# Interface mutations in a minibinder against an Actinomycetota SDR family NAD(P)-dependent oxidoreductase

Target oxidoreductase: MTFVLLTGATRGIGQAAAIQLARSGAELAVVGRDHERVKRVADEAEAAGGGAQVHQHVADLSLMADVRALAADALDRYERIDVLANNAGALFNTRRETAEGLERTFALNHLAPFLLTNLLRERLVGGRVVTTASDAHAGGRLDLEDLQSKRSYAAMRVYATTKLCNILFTRELARRAPELRANCFHPGVVRTGFAKEEGGIWRLLTTLGAPFFRSPARGARSLVWLALSEEAGALSGEYVEDENVRSPSAQARDSSLAATLWARSAKLAGLPAEAAA

Starting minibinder: GLEEIKKKIIIAFIIFFIKVEILEIIEEQIRKNAGDKKERKKLEDLKEKLQEFMKANGDYLERLEDEYERRKR

A model of the two together, with the target as the first chain:
Amino acid sequence: MTFVLLTGATRGIGQAAAIQLARSGAELAVVGRDHERVKRVADEAEAAGGGAQVHQHVADLSLMADVRALAADALDRYERIDVLANNAGALFNTRRETAEGLERTFALNHLAPFLLTNLLRERLVGGRVVTTASDAHAGGRLDLEDLQSKRSYAAMRVYATTKLCNILFTRELARRAPELRANCFHPGVVRTGFAKEEGGIWRLLTTLGAPFFRSPARGARSLVWLALSEEAGALSGEYVEDENVRSPSAQARDSSLAATLWARSAKLAGLPAEAAA
Amino acid sequence: GLEEIKKKIIIAFIIFFIKVEILEIIEEQIRKNAGDKKERKKLEDLKEKLQEFMKANGDYLERLEDEYERRKR
Repeated sequence: MTFVLLTGATRGIGQAAAIQLARSGAELAVVGRDHERVKRVADEAEAAGGGAQVHQHVADLSLMADVRALAADALDRYERIDVLANNAGALFNTRRETAEGLERTFALNHLAPFLLTNLLRERLVGGRVVTTASDAHAGGRLDLEDLQSKRSYAAMRVYATTKLCNILFTRELARRAPELRANCFHPGVVRTGFAKEEGGIWRLLTTLGAPFFRSPARGARSLVWLALSEEAGALSGEYVEDENVRSPSAQARDSSLAATLWARSAKLAGLPAEAAA
Repeated sequence: GLEEIKKKIIIAFIIFFIKVEILEIIEEQIRKNAGDKKERKKLEDLKEKLQEFMKANGDYLERLEDEYERRKR
């Protein structure tokens, strides 16, 4: 039985993935910010999996302290993690720093999966790391002199840049950690209720694009395939859509950039120097 | 003015996500034409150009947001 730790599990792709993983017989731990939503998804996944317990974690992954607390709890509770699915992410219309002084998009979409994965490395031996990326990454531009967008903030550009970071992270992890398989995927443009609450440009996107957006269930397919399939077990360092390897942008393929981002991320996340090497 | 810059930002943002959808379509066509070297090569060239346009779209959005902030001061 495969044990999967899934972040961003309480709505959209993550909720659909939790249900599909449970139906496939996986043992599951779900992570979300909101206790009530975490419980609700855990209950849904338990029902889908025939009543097998789904473990619950409540954490705000934009905060590195919460990432550390989650990792410590997971290390205490789980002797092995067969799959870590880094799915938590968001697009924020305005620049805001967290209580820890980190820009929230960079913290949530990049530093959280980076730090969580590194803290759980000893439980991931022989396992898999699956990270949600996006074709939007092609619109990103990584500025090593301003990773946190202090000089300029454009919501789409920042989001796209963090999705580029997800691919760079995946490729560098695959290179550094031959003991595990690290892959990422594009879920498609998925219909969610999130944009209605944000208003503005998000409302316009959902109005004009809704007939062409994917369902959350369809958006979750590559995550589940990367997590559970035997075929995916032979892949590492790959970018996937619809169960097929795809070539990401030229920036995403830049190994020197990936290595530099890793070193800078380790410093920002407070990891030991040997992890930065 | 500020309202015109905001309109340009919105339009560029919409165009960017349309490009994401087109990229998905191109990738599907590449998969369907795996056995046709000539067509696959044409499609892969188109994919690369689209990714370059998406990067340029991001650069344009960044310039617009910088201009917006400058005029707001």

The target site spans helices and loops. It combines small residues (Ala136, Ala138, Gly139), hydrophobic side chains (Met156, Val189, Ile201, Leu205, Phe212) and charged groups (Asp135, Arg141, Arg157, Glu241, Arg246). The binder has 73 residues, so every higher residue number belongs to the target, and all mutations are in the binder.

All structures and binding outcomes here are computed, not measured. Each variant is built on and compared with the baseline, the best design up to that point.

## Glu21→Arg and Gly58→Leu

Glu21 lies in binder helix 1 and Gly58 in helix 2. Neither has assignable contacts, because the starting design cannot be placed reliably on the target. The predicted effect of the pair is strongly favorable for binding, and the variant becomes the baseline.

Arg21 rests against target Phe212, and Leu58 against Gly139, Met156 and Arg157. Leucine plausibly adds nonpolar surface and steadies the helix, although the two contributions cannot be separated here.

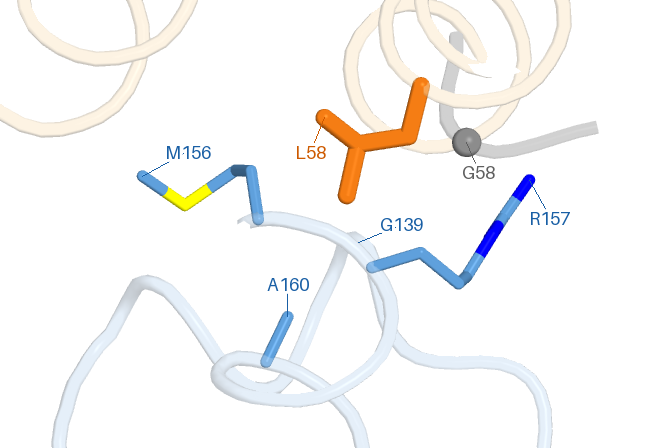
Gly58→Leu near target Gly139, Met156 and Arg157, with the old residue in gray, the new side chain in orange and target residues in blue. Throughout, dashed lines are the polar contacts of just the one model drawn; the discussion ignores those that don't recur across predictions.

## Leu58→Gln

Leu58 contacts target Gly139, Met156 and Arg157. Predicted binding with glutamine in its place is severely impaired, and the baseline is kept.

The variant has no dependable pose. Since glutamine is similar in size but polar, this patch probably needs hydrophobic character as well as bulk.

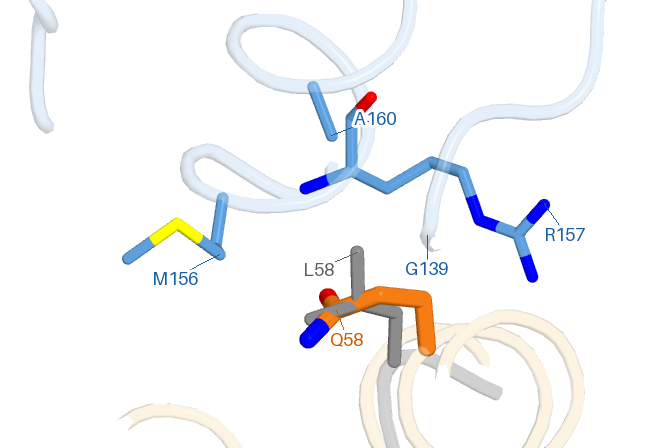
Leu58→Gln with target Gly139, Met156, Arg157 and Ala160.

## Ile18→Val and Lys55→His

Ile18, in helix 1, grazes target Phe212, while Lys55, in helix 2, lightly contacts Ala138 through Arg141 and Arg157. Applied to this binder, the mutations are predicted to be roughly neutral for binding, and neither is retained.

Val18 makes no consistent contact. His55 lies against Gly139 and hydrogen-bonds to Arg157 and the Ala138 backbone, yet these added bonds bring the pair no net advantage.

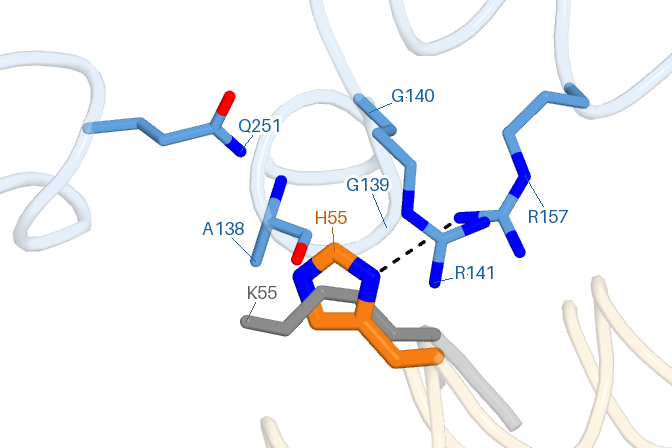
Lys55→His with target Ala138, Gly139, Arg141 and Arg157.

## Phe16→Asp and Lys55→Arg

Phe16, in helix 1, covers target Ala136, Gly139 and Met156, and Lys55 skims the region around Arg141 and Arg157. The modelled consequence of mutating both is greatly weakened binding, so the baseline stands.

No reliable complex emerges. A likely cause is the exchange of an aromatic ring for a carboxylate on a nonpolar surface, though the Phe16 mutation is not tested alone.

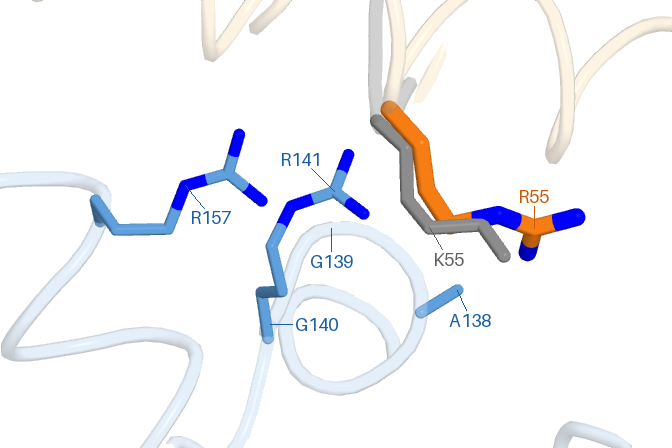
Lys55→Arg, with the variant laid onto the earlier design's pose, beside target Gly139, Arg141 and Arg157.

## Phe17→Lys and Lys55→Ser

Phe17, in helix 1, sits against target Met156 and Val189, whereas Lys55 has only glancing contacts. For binding to the target, this pair is expected to be very harmful, and it is set aside.

Lys17 contacts Phe213 instead, and Ser55 makes a backbone hydrogen bond to Arg157. Placing a charge among hydrophobic residues is probably costly, but shortening residue 55 may also matter.

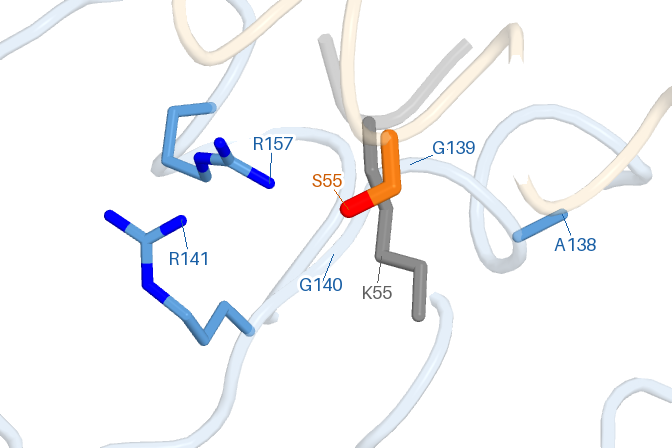
Lys55→Ser with target Gly139, Arg141 and Arg157.

## Lys55→Arg

Lys55 brushes target Ala138 through Arg141 and Arg157. The computed effect of arginine alone is favorable for binding, and this variant is the new baseline.

Arg55 lies against Gly139 and Arg141 and forms a backbone hydrogen bond to Arg157, while binder Arg31 loses contact with target Asn244. Closer packing apparently outweighs the nearby positive charge of Arg141. This result also points to Phe16→Asp as the damaging mutation in the earlier pair.

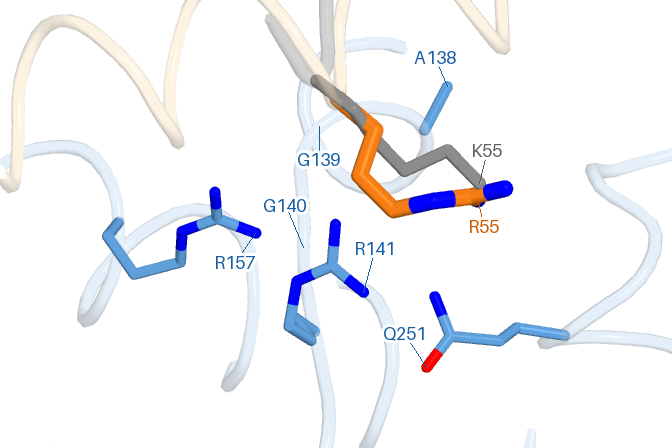
Lys55→Arg with target Gly139, Arg141, Arg157 and Gln251.

## Val20→Phe and Arg55→Glu

Val20, in helix 1, contacts target Val189, and Arg55 engages Gly139, Arg141 and Arg157. Modelled binding under these mutations is sharply impaired, and the baseline is unchanged.

The binder can no longer be placed with confidence. Glutamate might be expected to suit the neighboring arginines, so crowding by the larger Phe20 is a plausible cause, but loss of the Arg55 packing cannot be excluded.

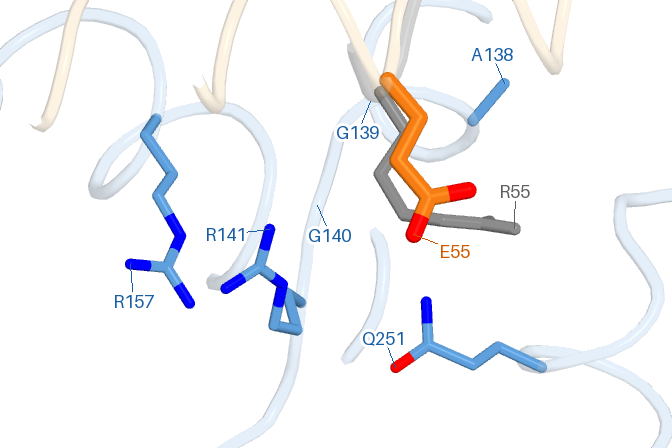
Arg55→Glu with target Gly139, Arg141 and Arg157.

## Glu24→Val

Glu24, in helix 1, touches and hydrogen-bonds to target His186, close to the acidic Asp135 and Glu241. Valine here is predicted to be highly detrimental to binding and is not adopted.

Although the mutation removes a possible charge repulsion, it leaves no well-defined pose. A short, branched, nonpolar side chain probably cannot reach or satisfy this polar part of the site.

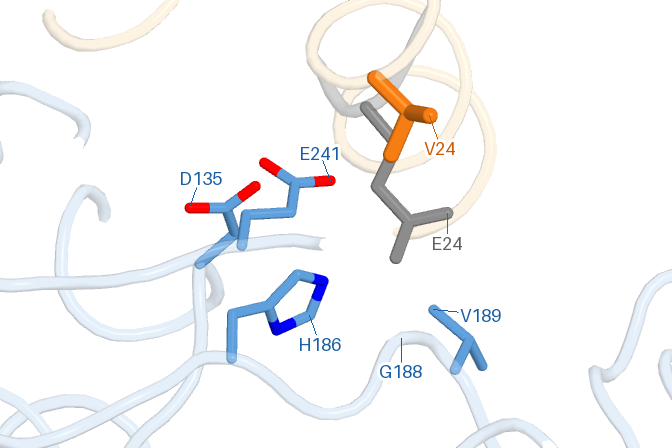
Glu24→Val with target Asp135, His186 and Glu241.

## Phe17→Ile and Asp66→His

In the current baseline, Phe17 contacts target Met156, Phe194, Trp202 and Phe212, and Asp66, in helix 2, just reaches Ser152. The predicted consequence of the two mutations is strengthened binding, and both are carried forward.

Ile17 only grazes Val189 and Phe212, while His66 hydrogen-bonds to Ser152. The smaller hydrophobic residue may fit more easily, or the new bond may help. The contacts do not settle which.

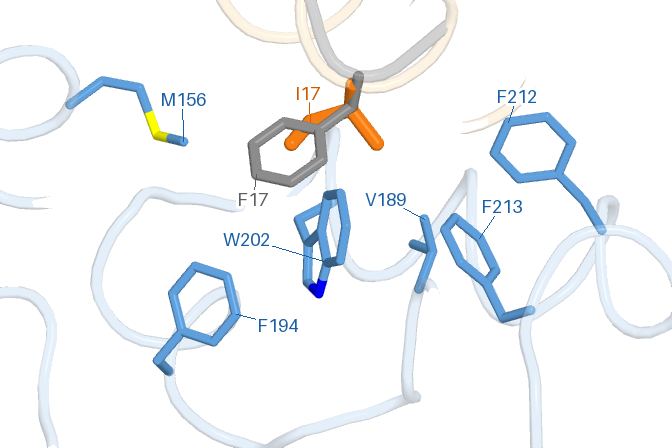
Phe17→Ile with target Met156, Val189, Phe194, Trp202 and Phe212.

## Glu28→His and Leu58→Pro

Glu28, in helix 1, forms a salt bridge with target Arg246, and Leu58 covers Gly139, Met156 and Arg157. For predicted binding, the pair is very harmful, and the baseline is kept.

His28 has no stable partner, and Pro58 does not reach Met156. Binder Arg55 loses its Ala138 and Gly139 contacts, although binder Glu48 gains a salt bridge to Arg253. Proline probably distorts helix 2, which may compound the loss of the Arg246 bridge.

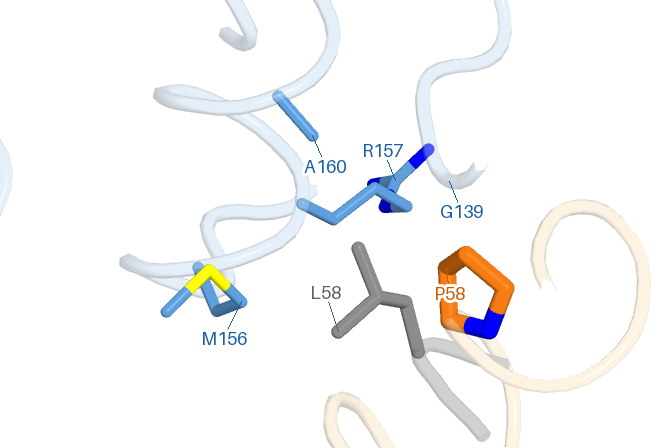
Leu58→Pro with target Gly139, Met156 and Arg157.

## Ile18→Gln and Gln51→Trp

Ile18 lightly contacts target Phe212, and Gln51, in helix 2, rests on Ala138 and Ser249. The computed effect of these mutations is strongly unfavorable for binding, and both are dropped.

Gln18 still grazes Phe212, while Trp51 spreads over Asp135, His137, Ala138, Pro248 and Ser249. Hydrophobic contacts along helix 1 rearrange, and binder Glu24 and Lys47 lose hydrogen bonds to the target backbone. The bulky ring may displace the binder, though polarity at position 18 could contribute.

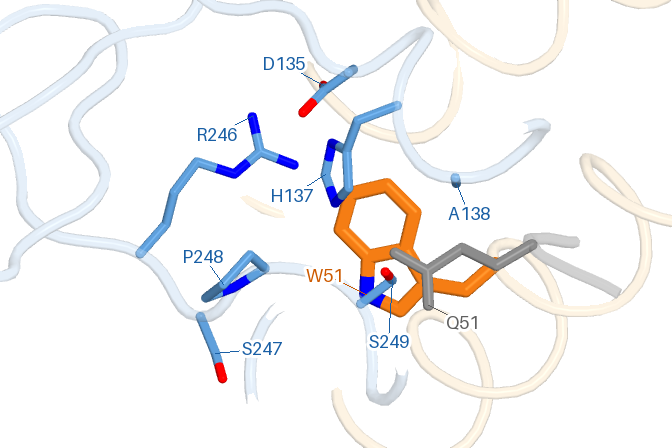
Gln51→Trp with target Asp135, His137, Ala138, Pro248 and Ser249.

## Glu24→Arg and Glu28→Arg

Glu24 hydrogen-bonds to target His186 and the Val189 backbone, and Glu28 pairs with Arg246. Predicted binding under the double charge reversal is essentially preserved, and the baseline stays.

Arg24 contacts Glu241 and forms a salt bridge with Asp242, albeit near Arg214, while Arg28 finds no lasting partner. Binder Arg21 gains a hydrogen bond to the Phe212 backbone. New interactions may offset those lost, suggesting that length and polarity matter more than charge sign at position 24.

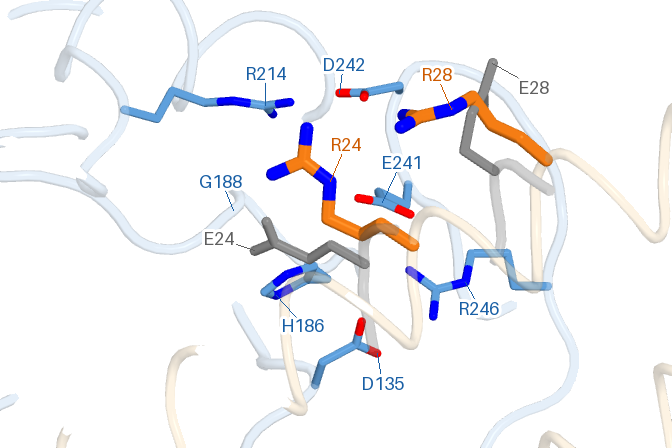
Glu24→Arg and Glu28→Arg with target His186, Arg214, Glu241, Asp242 and Arg246.

## Glu27→Asn and His66→Asp

Glu27, in helix 1, forms a salt bridge with target Arg246, and His66 hydrogen-bonds to Ser152. Together the mutations are predicted to be beneficial for binding, and the variant becomes the baseline.

Asn27 touches Arg246 without the salt bridge, and the restored Asp66 keeps the Ser152 bond. Binder Ile17 gains contact with Met156, while Arg55 and Glu65 lose hydrogen bonds to the target backbone. These mixed changes do not clearly explain the gain.

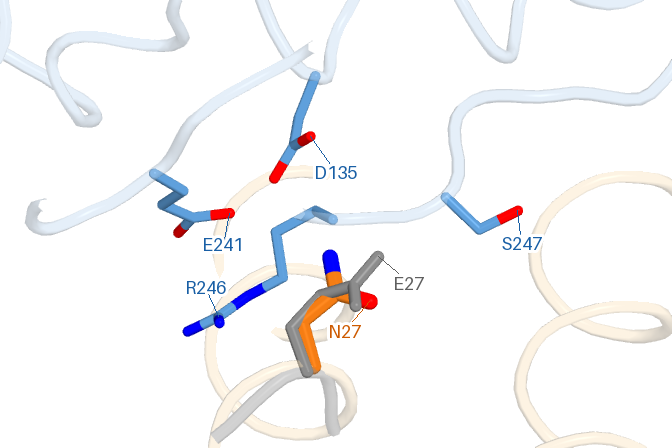
Glu27→Asn with target Asp135, Glu241, Arg246 and Ser247.

## Phe13→Asp and Ile17→Leu

Phe13, in helix 1, contacts target Leu91, Met156, Ile201 and Leu205, and Ile17 contacts Met156 and Phe212. The expected consequence of the pair is little change in binding, so the baseline is retained.

Asp13 touches only Trp202, whereas Leu17 adds Phe194 and Trp202 to the contacts isoleucine makes. Broader packing by leucine may compensate for the missing ring.

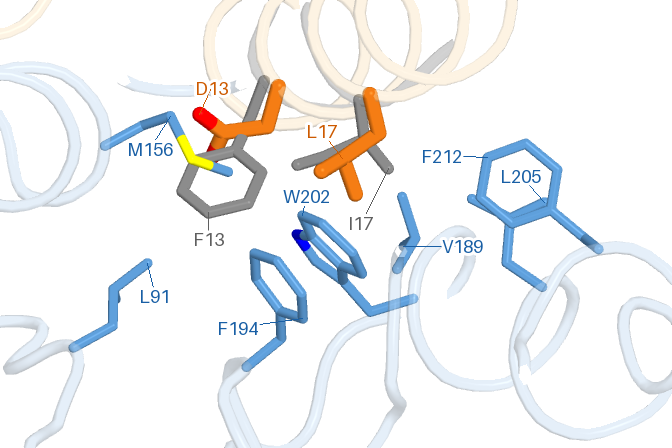
Ile17→Leu and Phe13→Asp with target Leu91, Met156, Phe194, Trp202 and Phe212.

## Ile9→Ala and Lys47→Glu

Ile9, in helix 1, skims target Ile201, and Lys47, in helix 2, hydrogen-bonds to the Ser247 backbone. For modelled binding, this pair is harmful, and it is not kept.

Ala9 has no persistent contact, Glu47 only brushes Ser247, and binder Glu28 loses its salt bridge to Arg246. Glutamate's side chain cannot replace lysine as a hydrogen-bond donor, which may loosen this region, although trimming Ile9 could also play a part.

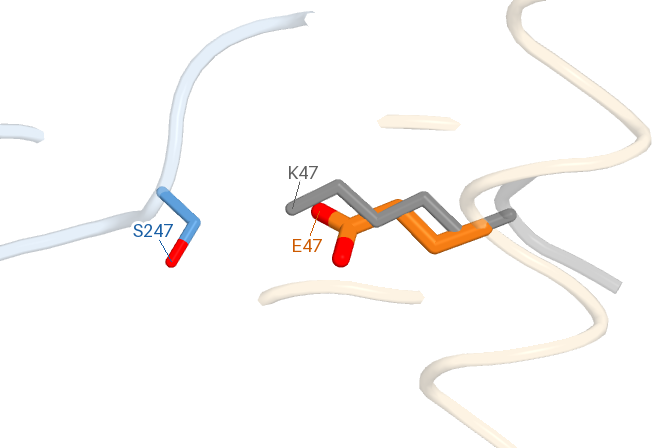
Lys47→Glu with target Ser247.

## Phe13→Met and Ile17→Leu

Phe13 lies among target Leu91, Met156, Ile201 and Leu205, with Ile17 against Met156 and Phe212. The predicted effect of the pair is about neutral for binding, and the baseline stands.

Both new side chains contact Phe194, and Leu17 also holds Met156. This hydrophobic surface seems to accept more than one packing arrangement.

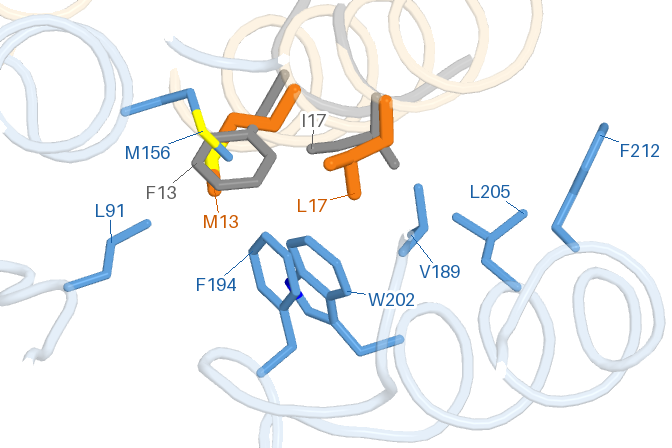
Ile17→Leu and Phe13→Met with target Leu91, Met156, Phe194 and Leu205.

## Phe13→Tyr and Asp66→Asn

Phe13 occupies the same hydrophobic patch, and Asp66 hydrogen-bonds to target Ser152. Computed binding under these mutations is largely preserved, and the baseline is unchanged.

Tyr13 contacts only Met156, and Asn66 keeps the Ser152 bond, which evidently needs no charge. Binder Ile17 loses Met156 while Glu65 regains a hydrogen bond to the Ala155 backbone, so gains and losses may balance.

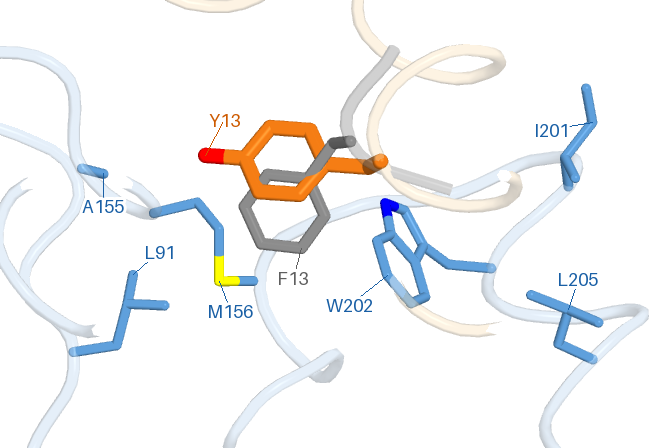
Phe13→Tyr with target Leu91, Met156, Ile201 and Leu205.

## The design carrying Phe17→Ile, Glu21→Arg, Glu27→Asn, Lys55→Arg and Gly58→Leu

The best design overall is the baseline set by Glu27→Asn and His66→Asp. It has a confidently modelled interface and is predicted to bind far better than the start.

Final sequence: GLEEIKKKIIIAFIIFIIKVRILEIINEQIRKNAGDKKERKKLEDLKEKLQEFMRANLDYLERLEDEYERRKR

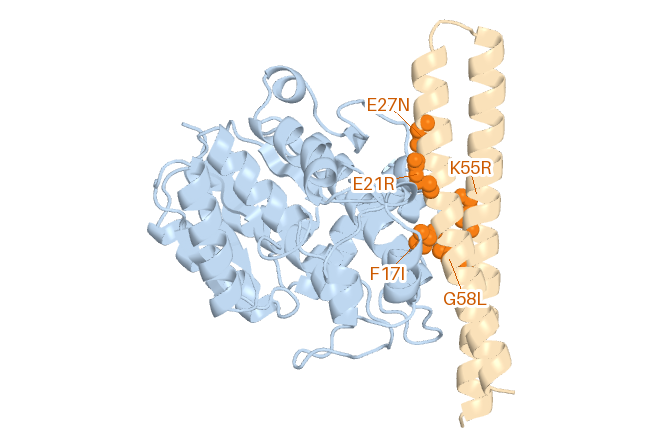
The whole final complex, with the target in pale blue, the binder in pale orange and side chains that differ from the start as orange spheres.

The predictions favor a hydrophobic binder face over target Gly139, Met156 and Val189. Leucine at binder position 58 has the most direct support. Paired mutations also suggest keeping Phe16, a compact Val20 and a nonpolar residue such as isoleucine or leucine at 17. Ile10, Ile14, Ile18 and Arg21 extend this face toward target Ile201, Leu205 and Phe212, while position 13 appears tolerant in the combinations tested.

Around this center, the predictions favor arginine over lysine at 55 and a long polar side chain at 24. Lys47 and Gln51 suit the target loop around Ser247 and Ser249. In the final model, binder Asp59 pairs with target Arg141 and Arg157, and Glu62 with Arg157, though neither position is varied.

The clearest choices to avoid are glutamine at 58 and valine at 24. With less certainty, because each comes with a second mutation, the predictions also disfavor proline at 58, charge at 16 or 17, large aromatic rings at 20 or 51, and glutamate at 47 or 55.